# Fitting a nanobody to an ATP synthase subunit

A phenylalanine sits on one strand of this target, offering a flat, oily ring in a site that also holds leucines, a tyrosine and several charged side chains. The target is the ATP synthase F1 complex delta/epsilon subunit N-terminal domain-containing protein from the Parcubacteria group.

Target sequence: MKLNIYSLKNVLYHGDATAVNCKTTSGEITVLDHHQPLISVLPKGVIKVTDAEQKDRYFEVASGFLEVRDKNEMRMLVEEQ

Starting nanobody: EVQLVESGGGLVQPGGSLRLSCAASGFTFSDYFMSWVRQAPGKGLEWIGRIVPYGFALYNPSLKSLVTISRDNSKNTLYLQMNSLRAEDTATYYCARDDIDPFDGSLGLESLDYWGQGTTVTVSS

In silico complex, binder last:
Amino acid sequence: MKLNIYSLKNVLYHGDATAVNCKTTSGEITVLDHHQPLISVLPKGVIKVTDAEQKDRYFEVASGFLEVRDKNEMRMLVEEQ
Amino acid sequence: EVQLVESGGGLVQPGGSLRLSCAASGFTFSDYFMSWVRQAPGKGLEWIGRIVPYGFALYNPSLKSLVTISRDNSKNTLYLQMNSLRAEDTATYYCARDDIDPFDGSLGLESLDYWGQGTTVTVSS
Repeated sequence: MKLNIYSLKNVLYHGDATAVNCKTTSGEITVLDHHQPLISVLPKGVIKVTDAEQKDRYFEVASGFLEVRDKNEMRMLVEEQ
Repeated sequence: EVQLVESGGGLVQPGGSLRLSCAASGFTFSDYFMSWVRQAPGKGLEWIGRIVPYGFALYNPSLKSLVTISRDNSKNTLYLQMNSLRAEDTATYYCARDDIDPFDGSLGLESLDYWGQGTTVTVSS
């Protein structure tokens, strides 16, 4: 998927991802390639991004929002911790 | 044609509260992120916050305790609630349409493609 993670003023991640794991208000989820459209609110927690090279990146957030769109696109807007 | 019209500015006493409105037209309001930005006399632009279509808002940390951003998509209206106002909050307040581009990473003020004329808030000292 094409993934973007933003704070208010900064791009925290911009690139390809094969998996995104995060806590949502409805439970923990892992978003894979070609996931159906989804929106959710993120409580305080950690976002784990796995890239195409199988490297993991971690982002600590106080709160956030995610949107999975068609065309294999995902974006997240977060308040950094 | 895209139009954003702010209202609700004026003179307010220190410690007071004010709610600004932004009436949007000429586009599908419910599809867009929206932002509030202010400019104090003699200062640069200060981003207040950004709100997604579904109501989650992200704030400038220095202003988070002062402000609440909300929207009513059925009325094409963006709101800024301000509380405990002080003289340093005297500024022109702008609403802006926020067109974040997920592919080129545009996130700064350049993502704000249409701006209102602004409404002036004066906090008396």

All structures and binding outcomes here were computed, not measured. Each step made substitutions in the best design so far, called the parent. Residues are numbered sequentially along each chain, without an antibody numbering scheme.

## Step 1: R50Y + P102Y

R50Y + P102Y was expected to hurt. In the parent, R50 in CDR2 hydrogen-bonded to the backbone of target L8 and lay against L77, while P102 in CDR3 made backbone hydrogen bonds with target N4 and H14. The variant could not be placed reliably, so neither tyrosine could be singled out.

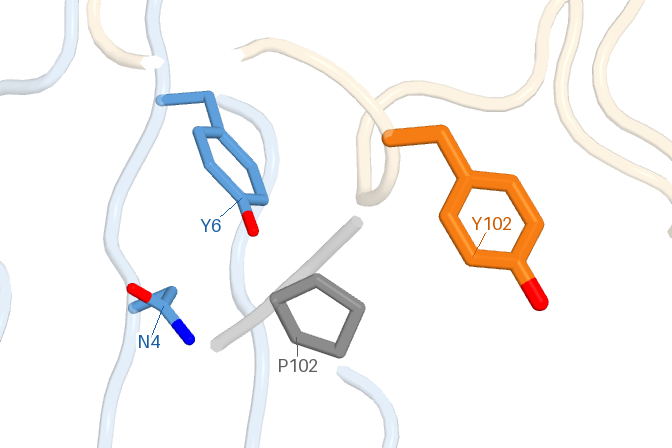
P102Y overlaid on the parent's pose near target N4 and Y6, with the old side chain gray, the new one orange and target residues blue. Dashes in these pictures mark polar contacts in a single prediction; a bond that most other predictions lack is treated as absent in the text.

## Step 2: F56T + L107D

The pair F56T + L107D was also expected to hurt. F56 in CDR2 had covered target G64, F65 and L77, and L107 in CDR3 had rested against target Y6, K9, N10 and V11. No dependable complex emerged, plausibly because both replacements offered less nonpolar surface.

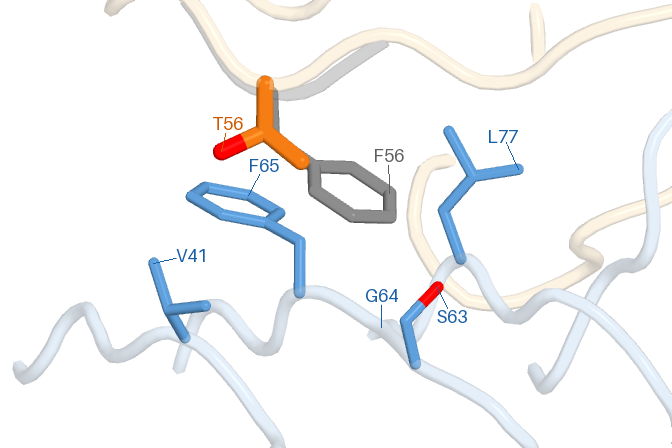
F56T overlaid on the parent's pose beside target G64, F65 and L77.

## Step 3: Y54G

On its own, Y54G was expected to hurt. This CDR2 tyrosine had leaned on target I39 and F65, and without it the nanobody's position was uncertain. Glycine removes the ring and loosens the backbone, and either could have mattered.

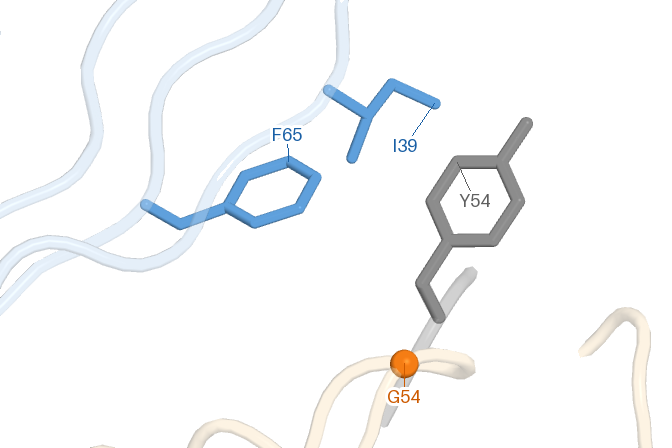
Y54G beside target I39 and F65.

## Step 4: V52D + L107V

Combining V52D + L107V was expected to hurt. Binder V52 had touched target F65, and binder L107 had met Y6 and the neighboring target loop. Burying a charge against a ring is costly, and valine has less reach than leucine, but there was no trustworthy structure to support either explanation.

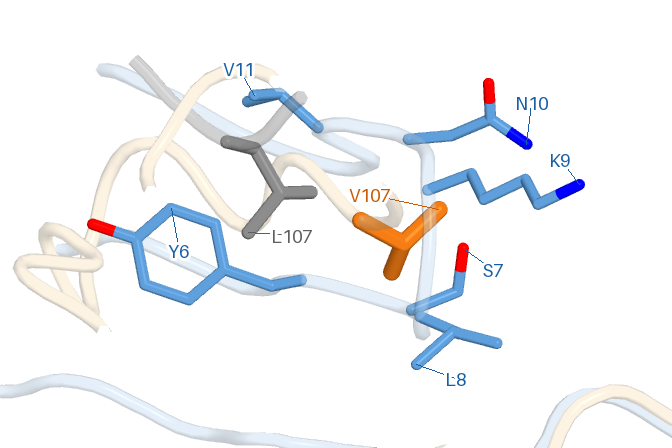
L107V overlaid on the parent's pose along target Y6 through V11.

## Step 5: R50Y + L58Y

R50Y + L58Y, both in CDR2, was expected to hurt. Binder L58 had nestled among target S7, L8, L77, V78 and E79, near the hydrogen bond from binder R50 to L8. Tyrosines may have crowded this area, although the variant's contacts remained unresolved.

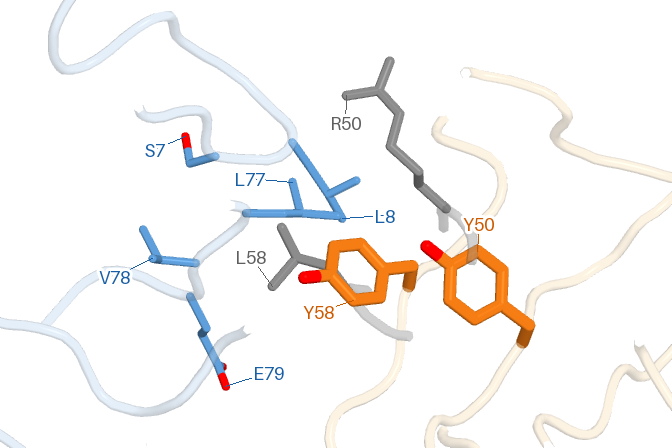
R50Y + L58Y near target S7, L8, L77, V78 and E79.

## Step 6: F33R + Y54R

Introducing arginines with F33R + Y54R was expected to hurt. F33 in CDR1 had lain against target R75, and binder Y54 against target I39 and F65. The prediction settled on no clear arrangement. Positive charge may have been unwelcome beside the target's arginine, its hydrophobic patch, or both.

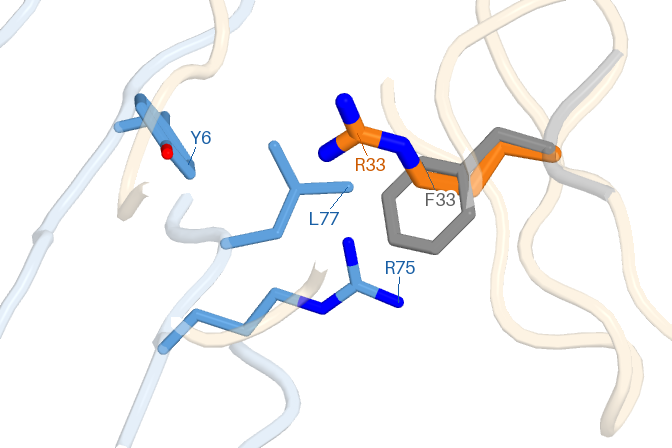
F33R overlaid on the parent's pose near target Y6, R75 and L77.

## Step 7: F103Y

F103Y was expected to make little difference. This CDR3 position kept its backbone hydrogen bond to target H14 but lost its packing against K2 and E73, while binder F33 gained contact with target L77. A backbone bond need not depend on the side chain, which may explain the tolerance. The starting design remained the parent.

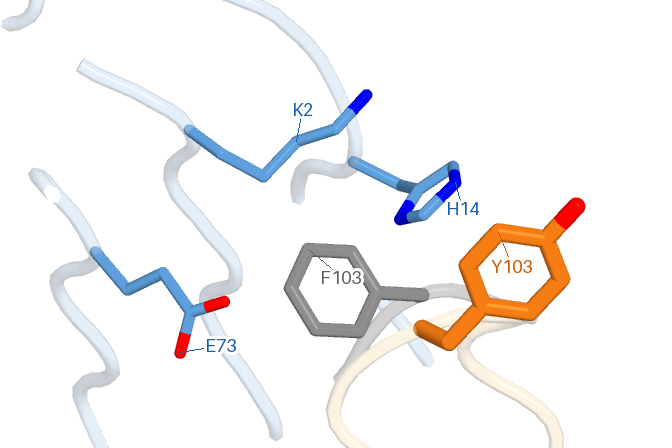
F103Y near target K2, H14 and E73.

## Step 8: R50L + G105L

Together, R50L + G105L were expected to hurt. Binder G105, in CDR3, had only grazed target V11, and the variant had no convincing placement. Leucine cannot make arginine's side-chain hydrogen bonds, so the link to target L8 may have gone, while replacing glycine could have strained the loop.

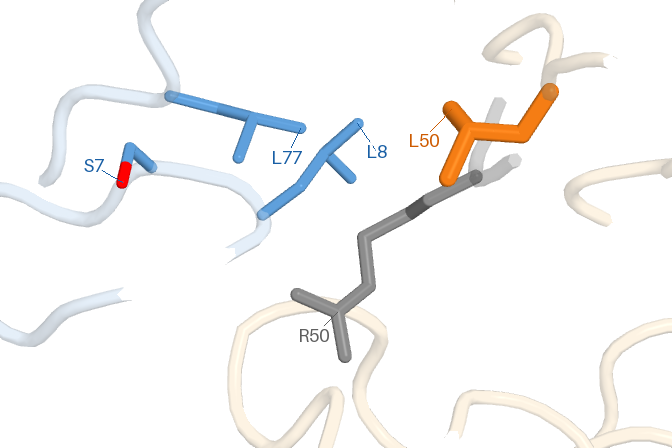
R50L beside target S7, L8 and L77.

## Step 9: F56L + F103S

F56L + F103S was expected to hurt as well. It removed the binder rings that had met target G64, F65 and L77 on one side and K2 and E73 on the other. Lost packing was a plausible cause, though the new complex was too uncertain to inspect.

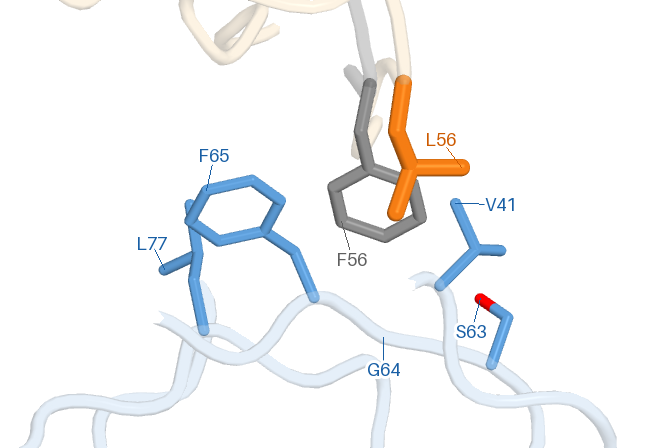
F56L near target G64, F65 and L77.

## Step 10: Y54M

The single substitution Y54M was expected to hurt. Methionine is hydrophobic, yet putting it where tyrosine had met target I39 and F65 left the docking unclear. Taken with Y54G, this suggested that the starting design relied on tyrosine's shape here.

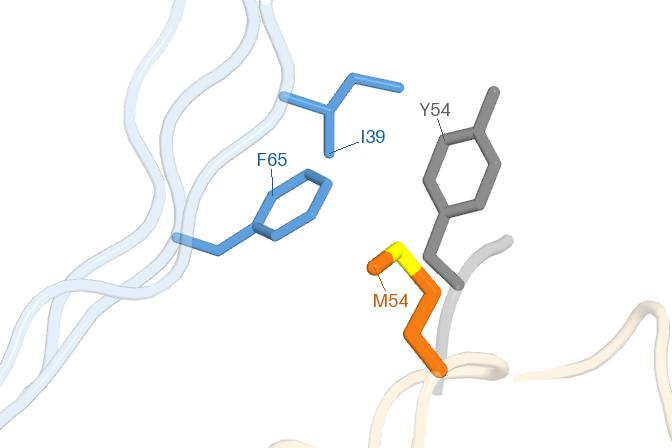
Y54M beside target I39 and F65.

## Step 11: P53Y

P53Y was expected to help greatly, and the variant became the parent. The CDR2 proline had made no lasting contact with the target. Tyrosine packed against target I39, F65 and E67 and hydrogen-bonded to E67 and R75. It appeared well suited to this boundary, with a ring for the hydrophobic patch and a hydroxyl for the charged residues alongside.

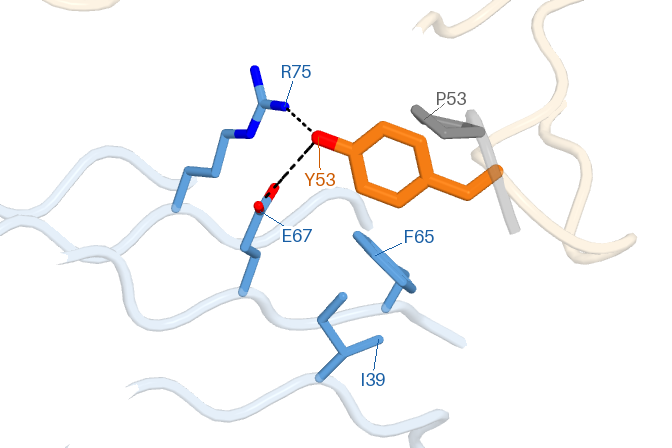
P53Y among target I39, F65, E67 and R75.

## Step 12: I100L + P102D

I100L + P102D, both in CDR3, was expected to help and was carried forward. L100 kept isoleucine's contact with target Y6, reached L77 and added a backbone hydrogen bond to R75. D102 gave up proline's packing and backbone bond with target N4 and only brushed Y6.

Nearby, binder D101 gained a salt bridge to target R69, while binder F103 lost contact with target E73. The loop seemed to have found a better overall fit, for which neither substitution alone could be credited.

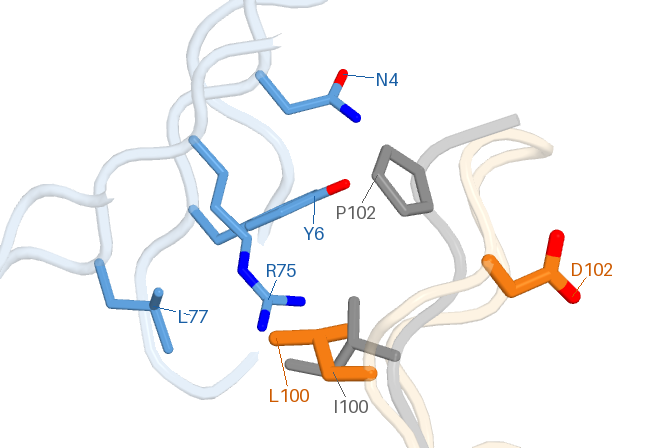
I100L + P102D near target N4, Y6, R75 and L77.

## Step 13: Y53N

Y53N was expected to hurt badly. Asparagine only skimmed target F65 and E67, and the hydrogen bonds to E67 and R75 disappeared. Binder Y54 also lost target V41, and new contacts from binder R50 to L77 and binder F103 to V11 did not compensate. Polarity apparently was not enough without tyrosine's reach and ring, so Y53 stayed.

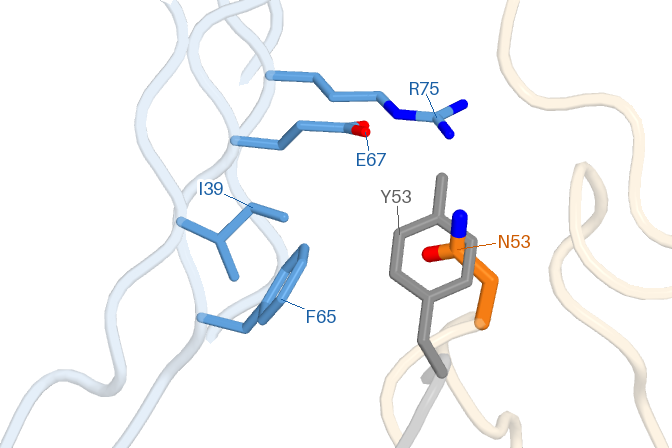
Y53N among target I39, F65, E67 and R75.

## Step 14: F56Y + L58Y

The substitutions F56Y + L58Y were expected to hurt severely. In the parent, F56 sat against target S63, G64 and F65, and L58 against target L8, L77, V78 and E79. The variant yielded no reliable arrangement. There may have been too little room for a hydroxyl at 56, a ring at 58, or both.

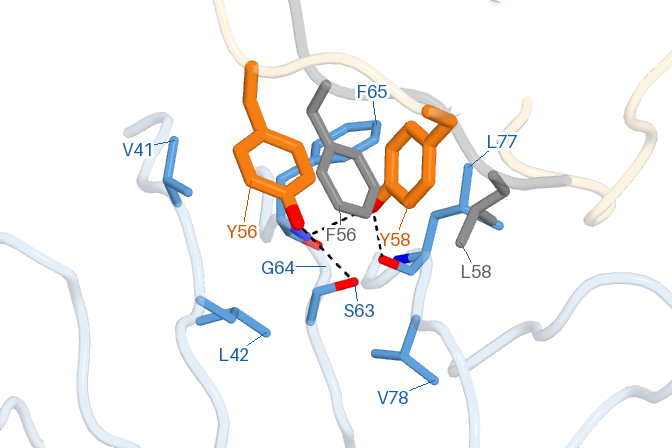
F56Y + L58Y near target S63, G64, F65, L77 and V78.

## Step 15: F33W + L100I

F33W + L100I was expected to hurt a great deal. Tryptophan touched the same target residues as phenylalanine: F65, R75 and L77. Isoleucine kept target Y6 but lost L77 and the backbone bond to R75, while binder R50 and L58 picked up target L77 and S7, respectively. The losses at 100 or tryptophan's bulk may have contributed, but the contacts did not fully explain so large a drop.

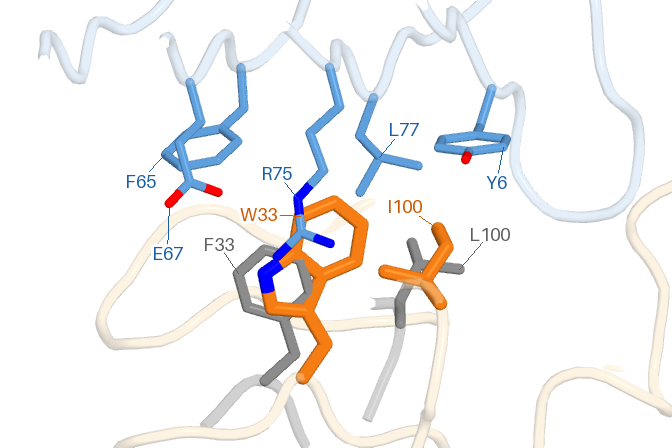
F33W + L100I near target Y6, F65, R75 and L77.

## Step 16: F103Q + L107H

F103Q + L107H was expected to help, and both were kept. Glutamine gave up phenylalanine's packing against target K2, N4 and H14, retaining only a light touch on H14. Histidine held leucine's contacts with target Y6, N10 and V11 and added K9.

Binder D102 took over the salt bridge to target R69 from binder D101, and gained a hydrogen bond to Y6 and a backbone bond to N4. The benefit may therefore have come partly from CDR3 resettling, with each substitution's share unknown.

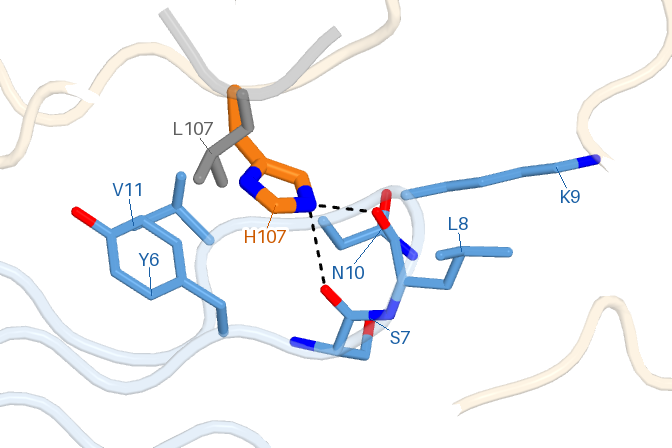
L107H along target Y6 through V11.

## The best design

The best design came from step 16. It carried P53Y + I100L + P102D + F103Q + L107H, had a confidently modelled interface, and was predicted to bind far better than the start.

Final sequence: EVQLVESGGGLVQPGGSLRLSCAASGFTFSDYFMSWVRQAPGKGLEWIGRIVYYGFALYNPSLKSLVTISRDNSKNTLYLQMNSLRAEDTATYYCARDDLDDQDGSHGLESLDYWGQGTTVTVSS

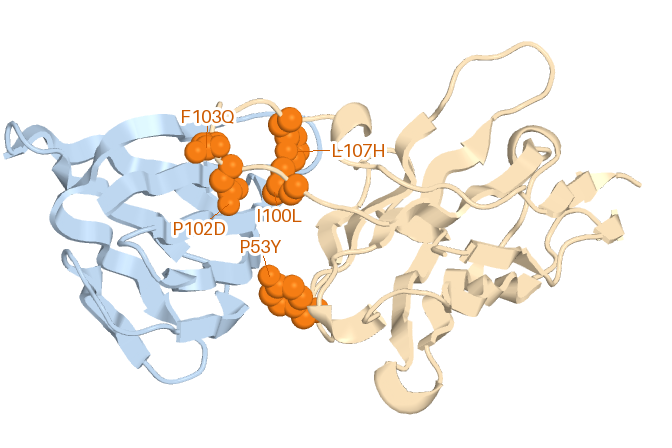
The whole final complex, with the target pale blue, the binder pale orange and side chains that differ from the start as orange spheres.

## What this target wants

The predictions favored hydrophobic cover over target F65, L77 and L8, supplied by binder F33, W47, V52, F56 and L58. The clearest single preference was tyrosine at binder position 53, packing against target F65 while hydrogen-bonding to E67 and R75.

In CDR3, they favored leucine at 100 against target Y6, aspartate at 102 forming salt bridges with target R69 and R75, and histidine at 107 along the K9 to V11 loop, accompanied by glutamine at 103. These came in pairs, so their individual value was less certain. Framework K64 added a salt bridge to target E79.

The predictions argued against a short side chain at binder position 53 and, in the starting design, glycine or methionine at 54. Paired substitutions also cautioned against replacing R50, putting charges at 33, 52 or 54, shrinking F56, and adding bulk at 33, 56 or 58.